A helical minibinder against bacterial glutaredoxin

A tyrosine lodged with a proline between two active-site cysteines was the landmark of this site on the target, a bacterial glutaredoxin. All structures and binding effects described here were computed from modelled interfaces, and none was measured.

Target sequence: MTTITIYTTSYCPYCVRAKQLLDNKQVAYQEIDVSDRSLRSKMTELTGGTTVPQIVINGQATGGCDELYALERAGELDKLLS

Starting binder, 69 residues: SNNLGPAELDADIREGRASMRDFFNRLPPSEDPRATFRFLMRFARRKGVARRILAAQRRVFEEWLRRQQ

Folding the sequences together gives this model.
């Protein structure tokens, strides 16, 4: 089973784009709203990224929205999600 | 501490405004900004985003539109 976590905030069009792609793939994901500063700090510890979104697949940080769409354009995203 | 104080709220709003401007500045020529914004608002409403936050997002988009003219 593939585990997917996306870290987001409320003011985040890139987060919306990333979620749109995941929704189109019909995959389940956990969304963590990092408007809470302590959750933002935990995101940075886990992913190395300071901005949202950050997407973690099977425990591996894969980057943000640009990186997710790059995987899709390369035909690699379905393999990661399966 | 886990409290959302005034400084944390201000930082979150500021980050959101900057993200919106960057997103629309980078929008591909093939994408219509108004249609894209309508989709973002529809998506946010389905996810239960608070009305005051939606209003802030609209203001940022309207400011961005004015600068394109």
């Amino acid at each position: 089973m593939t585990t997917i976590t996306i870290y987001t905030t409320s003011y985040c069009p890139y987060c919306v784009r990333a979620k749109q792609l995941l929704d189109n793939k019909q995959v389940a994901y956990q969304e963590i709203d990092v408007s809470d500063r302590s959750l933002r700090s935990k995101m940075t510890e886990l992913t190395g990224g300071t901005t949202v979104p950050q997407i973690v697949i099977n425990g591996q940080a894969t980057g943000g929205c640009d990186e997710l769409y790059a995987l899709e354009r390369a035909g690699e995203l379905d393999k990661l999600l399966s | 501490s886990n409290n959302l104080g005034p400084a944390e709220l201000d930082a979150d709003i500021r980050e959101g405004r900057a993200s919106m401007r960057d997103f629309f500045n980078r929008l591909p020529p093939s994408e219509d900004p108004r249609a894209t914004f309508r989709f973002l608002m529809r998506f946010a409403r389905r996810k239960g985003v608070a009305r005051r936050i939606l209003a802030a997002q609209r203001r940022v988009f309207e400011e961005w539109l004015r600068r394109q003219q």

That tyrosine, the target's Y14, hydrogen-bonded to D22 and R26 on the binder's first helix. The second helix lay across the target's P13, V16, K19 and Q20, and the third rested against its Y11. Each mutant was made from the best design so far and compared with it.

One would expect the S19V and K47I double mutant to bind far more weakly than the starting design. The binder's S19, in helix 1, had only grazed the target's P13 and Y14, while K47 in helix 2 had no steady partner. The mutant could not be placed reliably. A branched valine may have crowded the proline, but the effects of the two mutations could not be separated.

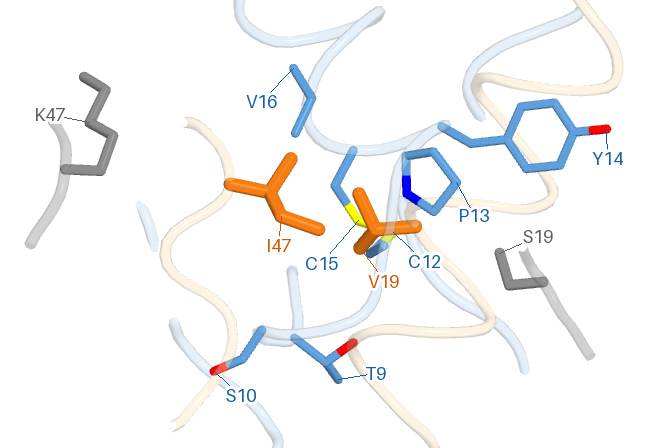
S19V and K47I laid onto the earlier pose near the target's P13 and Y14, with old side chains gray, new ones orange and target residues blue. Dashes in these pictures mark polar contacts in a single prediction; the discussion ignores those that don't recur across predictions.

When F23L was introduced, the predicted complex was much weaker. F23, in binder helix 1, had packed against the target's P13, Y14 and R17, and with leucine no convincing arrangement emerged. Leucine is hydrophobic too, but probably could not cover all three as the flat ring had.

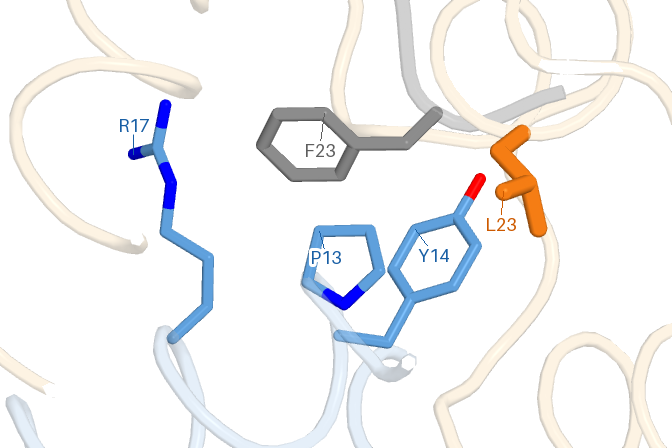
F23L overlaid on the earlier pose, beside the target's P13, Y14 and R17.

Following R26Y, the binder was predicted to bind far more weakly. The helix 1 arginine had lain against the target's Y14, hydrogen-bonded to it and formed a salt bridge with its D66. Tyrosine lacks the charge for that bridge, which may be why the mutant found no well-defined position.

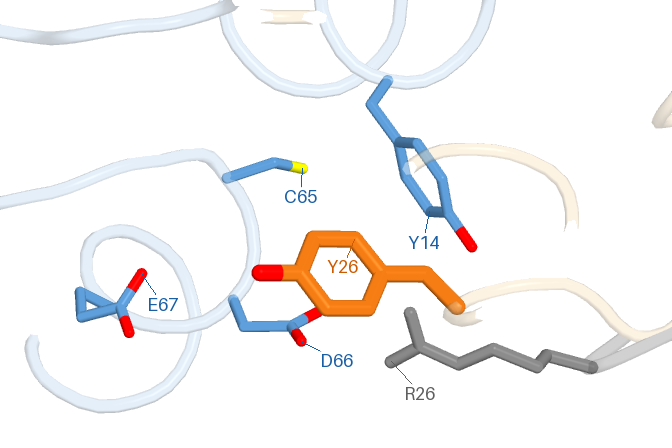
R26Y overlaid on the earlier pose, near the target's Y14 and D66.

The N2K and L27W mutant would be expected to bind much less tightly. Both positions lay in binder loops, where N2 made no lasting contact and L27 just brushed the target's R17. The bulk of tryptophan was a plausible cause, but the paired mutations and an uncertain pose left that open.

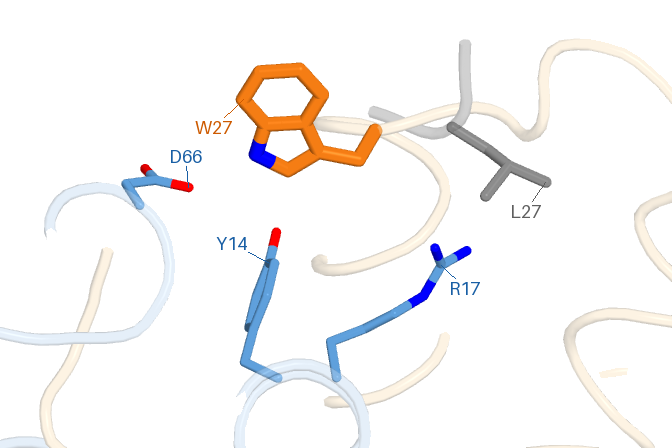
L27W overlaid on the earlier pose, near the target's Y14, R17 and D66.

With R26M and E31D introduced together, the computed complex was far weaker. The binder's R26 had paired with the target's D66, and its loop residue E31 with the target's R17. Methionine is uncharged and aspartate has a shorter reach than glutamate, so both salt bridges may have suffered, though there was no trustworthy pose to show it.

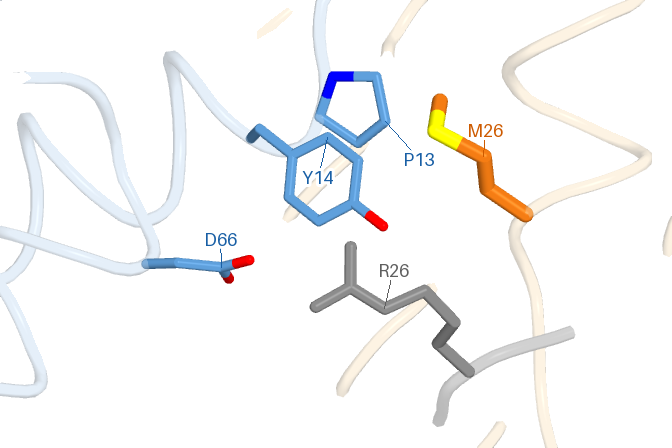
R26M overlaid on the earlier pose, with the target's P13, Y14 and D66.

Following F39A, predicted binding was weaker. F39 in binder helix 2 had leaned on the target's Q20, which alanine scarcely reached. The binder's R26 also stopped packing against the target's Y14, suggesting that the ring helped seat more than its own helix.

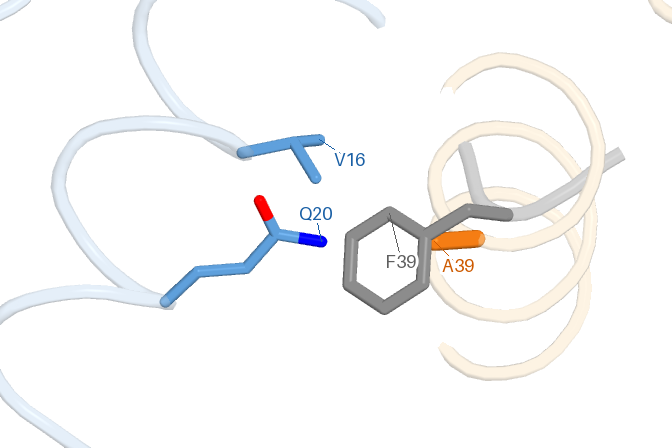
F39A opposite the target's V16 and Q20.

One would expect the D12K mutant to bind more weakly. D12, in binder helix 1, had only skimmed the target's Y11 and S35, and the mutant's placement was uncertain. Such light contacts did not explain the loss, although a long, positive side chain might sit poorly near the target's R37.

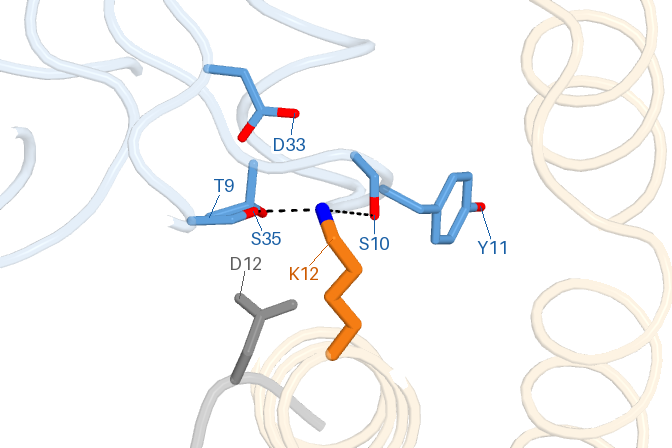
D12K near the target's Y11, D33 and S35.

When F23Y was introduced, the modelled complex was far weaker. Only a hydroxyl had been added to the ring lying against the target's P13, Y14 and R17, yet the binder no longer settled convincingly. The site may have had little room for a polar group there.

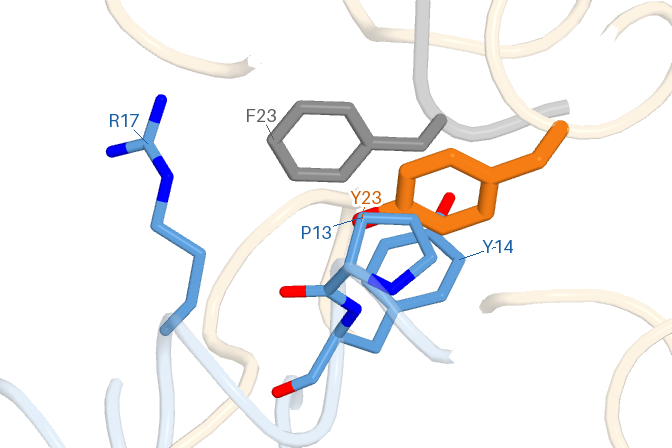
F23Y overlaid on the earlier pose, against the target's P13, Y14 and R17.

Following E8Y and D22L, the binder was predicted to hold the target much more weakly. In helix 1, E8 had rested against the target's R37, and D22 had hydrogen-bonded to its Y14. Leucine cannot make that bond, and tyrosine removes a negative charge beside an arginine. Either could have mattered, and no dependable pose emerged.

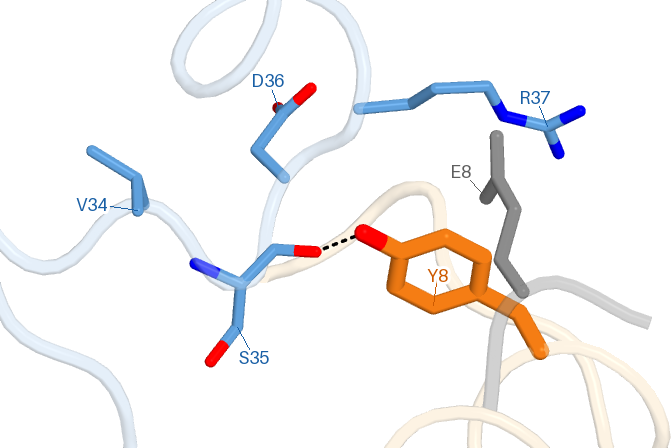
E8Y beside the target's S35, D36 and R37.

The D12N and R17A mutant would be expected to bind far more tightly than the starting design. In helix 1, N12 now packed against the target's S35 and hydrogen-bonded to its backbone, where aspartate had hardly made contact. The binder's position 17 had no steady partner before or after. The neutral amide thus seemed the likelier cause, though it was never tried alone. The gain came even though the binder's E8 drew near the target's similarly charged D36, and both mutations were carried forward.

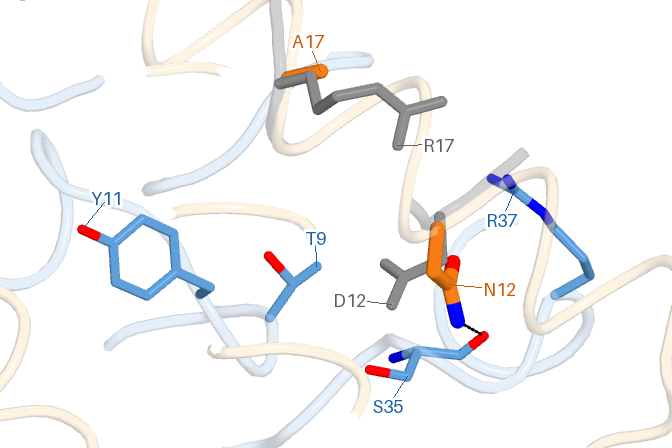
D12N and R17A, with the target's Y11, S35 and R37.

When K47Y was introduced, the predicted complex was much weaker than that of the best design so far. The binder's K47 had lightly touched the target's K19, whereas tyrosine just reached the target's E31. Losing a positive charge near that glutamate may have hurt, but these faint contacts did not account for so large an effect.

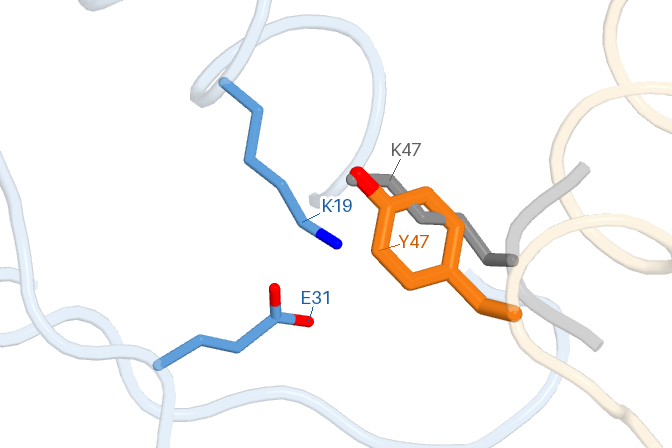
K47Y near the target's K19 and E31.

Following A11V, computed binding was weaker. A11 in binder helix 1 had no regular contact, and valine merely grazed the target's R37. Meanwhile the binder's R26 lost its packing against the target's Y14, so the larger side chain may have nudged the helix.

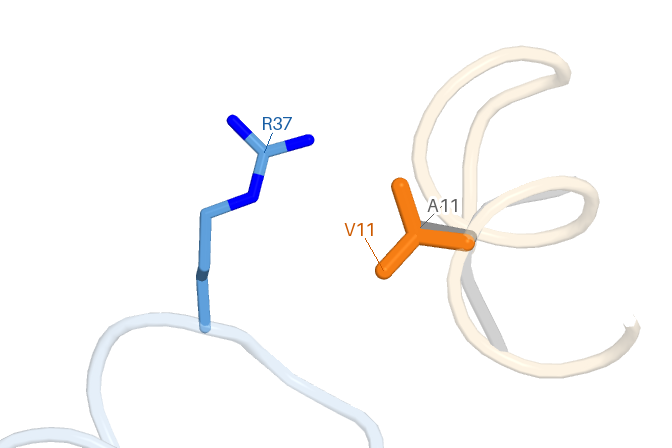
A11V beside the target's R37.

One would expect the V49A mutant to bind more tightly than the best design so far. V49, in the loop between binder helices 2 and 3, had pressed against the target's S10, and alanine touched it only lightly. Less contact did not obviously explain a gain, though the loop may have sat more comfortably. V49A was kept.

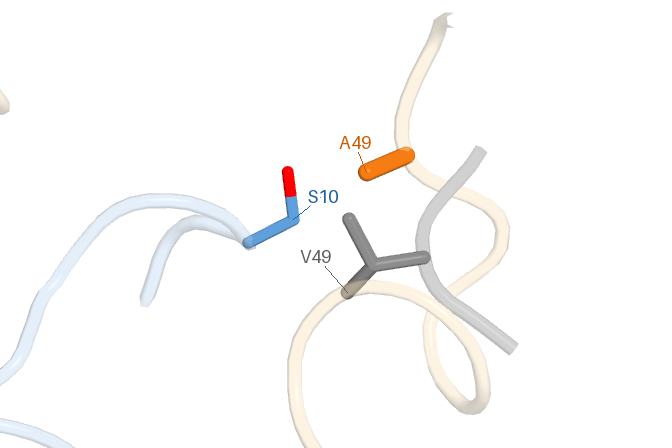
V49A next to the target's S10.

When F23Y was introduced into this newer background, the predicted complex was again far weaker. This time the ring stayed against the target's P13, Y14 and R17, but the binder's E31 lost its salt bridge to that arginine. The binder's L40 and A44 also met the target's Y11 while I53 left it, as though accommodating the hydroxyl had shifted the interface.

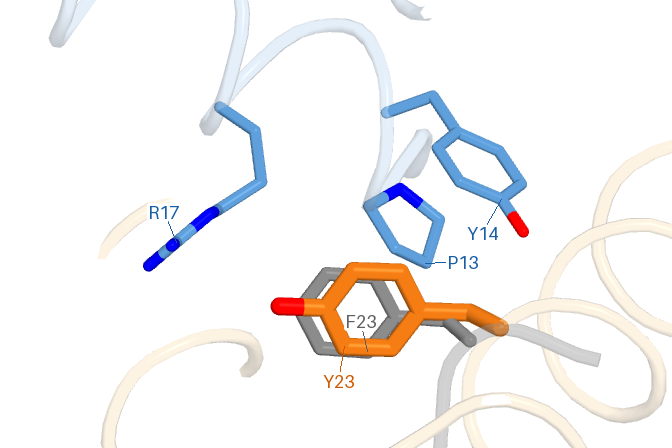
F23Y against the target's P13, Y14 and R17.

Following F23N, the binder was predicted to bind much more weakly. It took a different pose, in which asparagine hydrogen-bonded to the target's T9 and the backbone of S10 and Y11, and lay against Y11 and C12. These new contacts apparently could not replace a ring covering the target's P13, Y14 and R17.

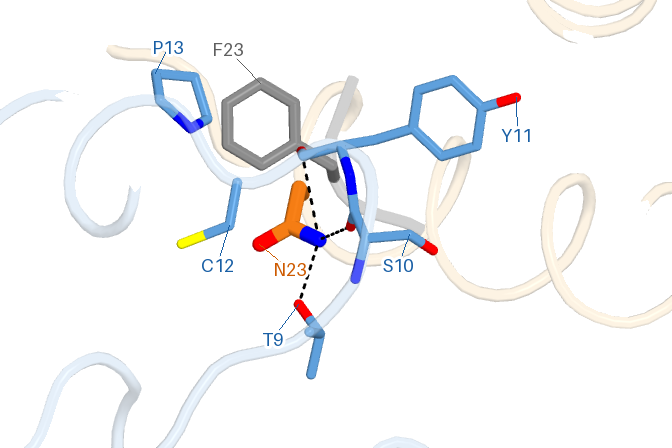
F23N with the old binder laid onto the new pose, near the target's T9, S10, Y11 and C12.

The F43H mutant would be expected to bind more tightly than the best design so far. F43 in binder helix 2 had packed against the target's S10, V16 and K19. Histidine stayed on V16 and hydrogen-bonded to K19, so a polar ring seemed to suit this partly charged patch. Around the target's Y11, the binder's N12 and E15 gained hydrogen bonds and M20 and Q57 lost packing, while N12 moved its own packing there from the target's S35. F43H was kept.

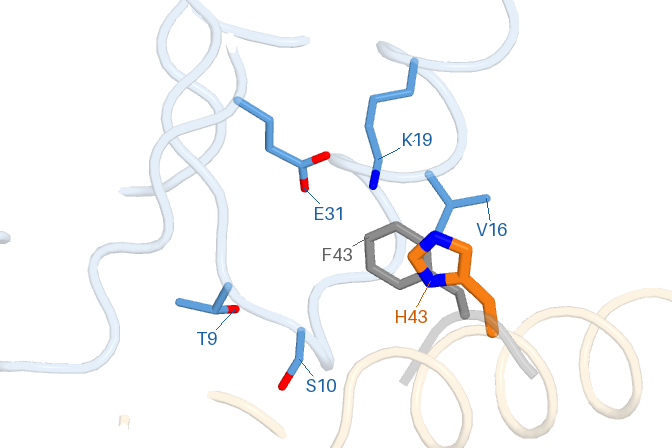
F43H among the target's S10, V16, K19 and E31.

The best design overall carried D12N, R17A, F43H and V49A. Its interface was modelled with confidence, and it was predicted to bind far more tightly than the start.

Final sequence: SNNLGPAELDANIREGAASMRDFFNRLPPSEDPRATFRFLMRHARRKGAARRILAAQRRVFEEWLRRQQ

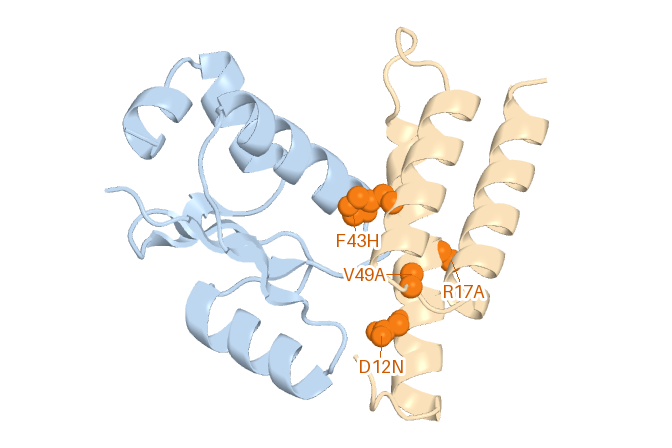
The whole final complex, with the target pale blue, the binder pale orange and side chains that differ from the start as orange spheres.

The predictions favored a binder built around phenylalanine at position 23, covering the target's P13, Y14 and R17. Leucine, tyrosine and asparagine all fared far worse there. Beside it they favored arginine at 26, reaching the target's Y14 and D66. The binder's acidic D22 and E31 partnered the target's Y14 and R17, although neither was tested alone. Along helix 2, the preference was for a large hydrophobic side chain at 39, a hydrogen-bonding ring at 43 facing the target's V16 and K19, and lysine at 47, which ended in a salt bridge with the target's E31.

Near the target's S10, Y11 and S35, the predictions favored a small residue at binder position 49 and probably a neutral amide at 12. They argued against lysine at 12, added bulk at 11, and trading the positive side chains at 26 or 47 for tyrosine.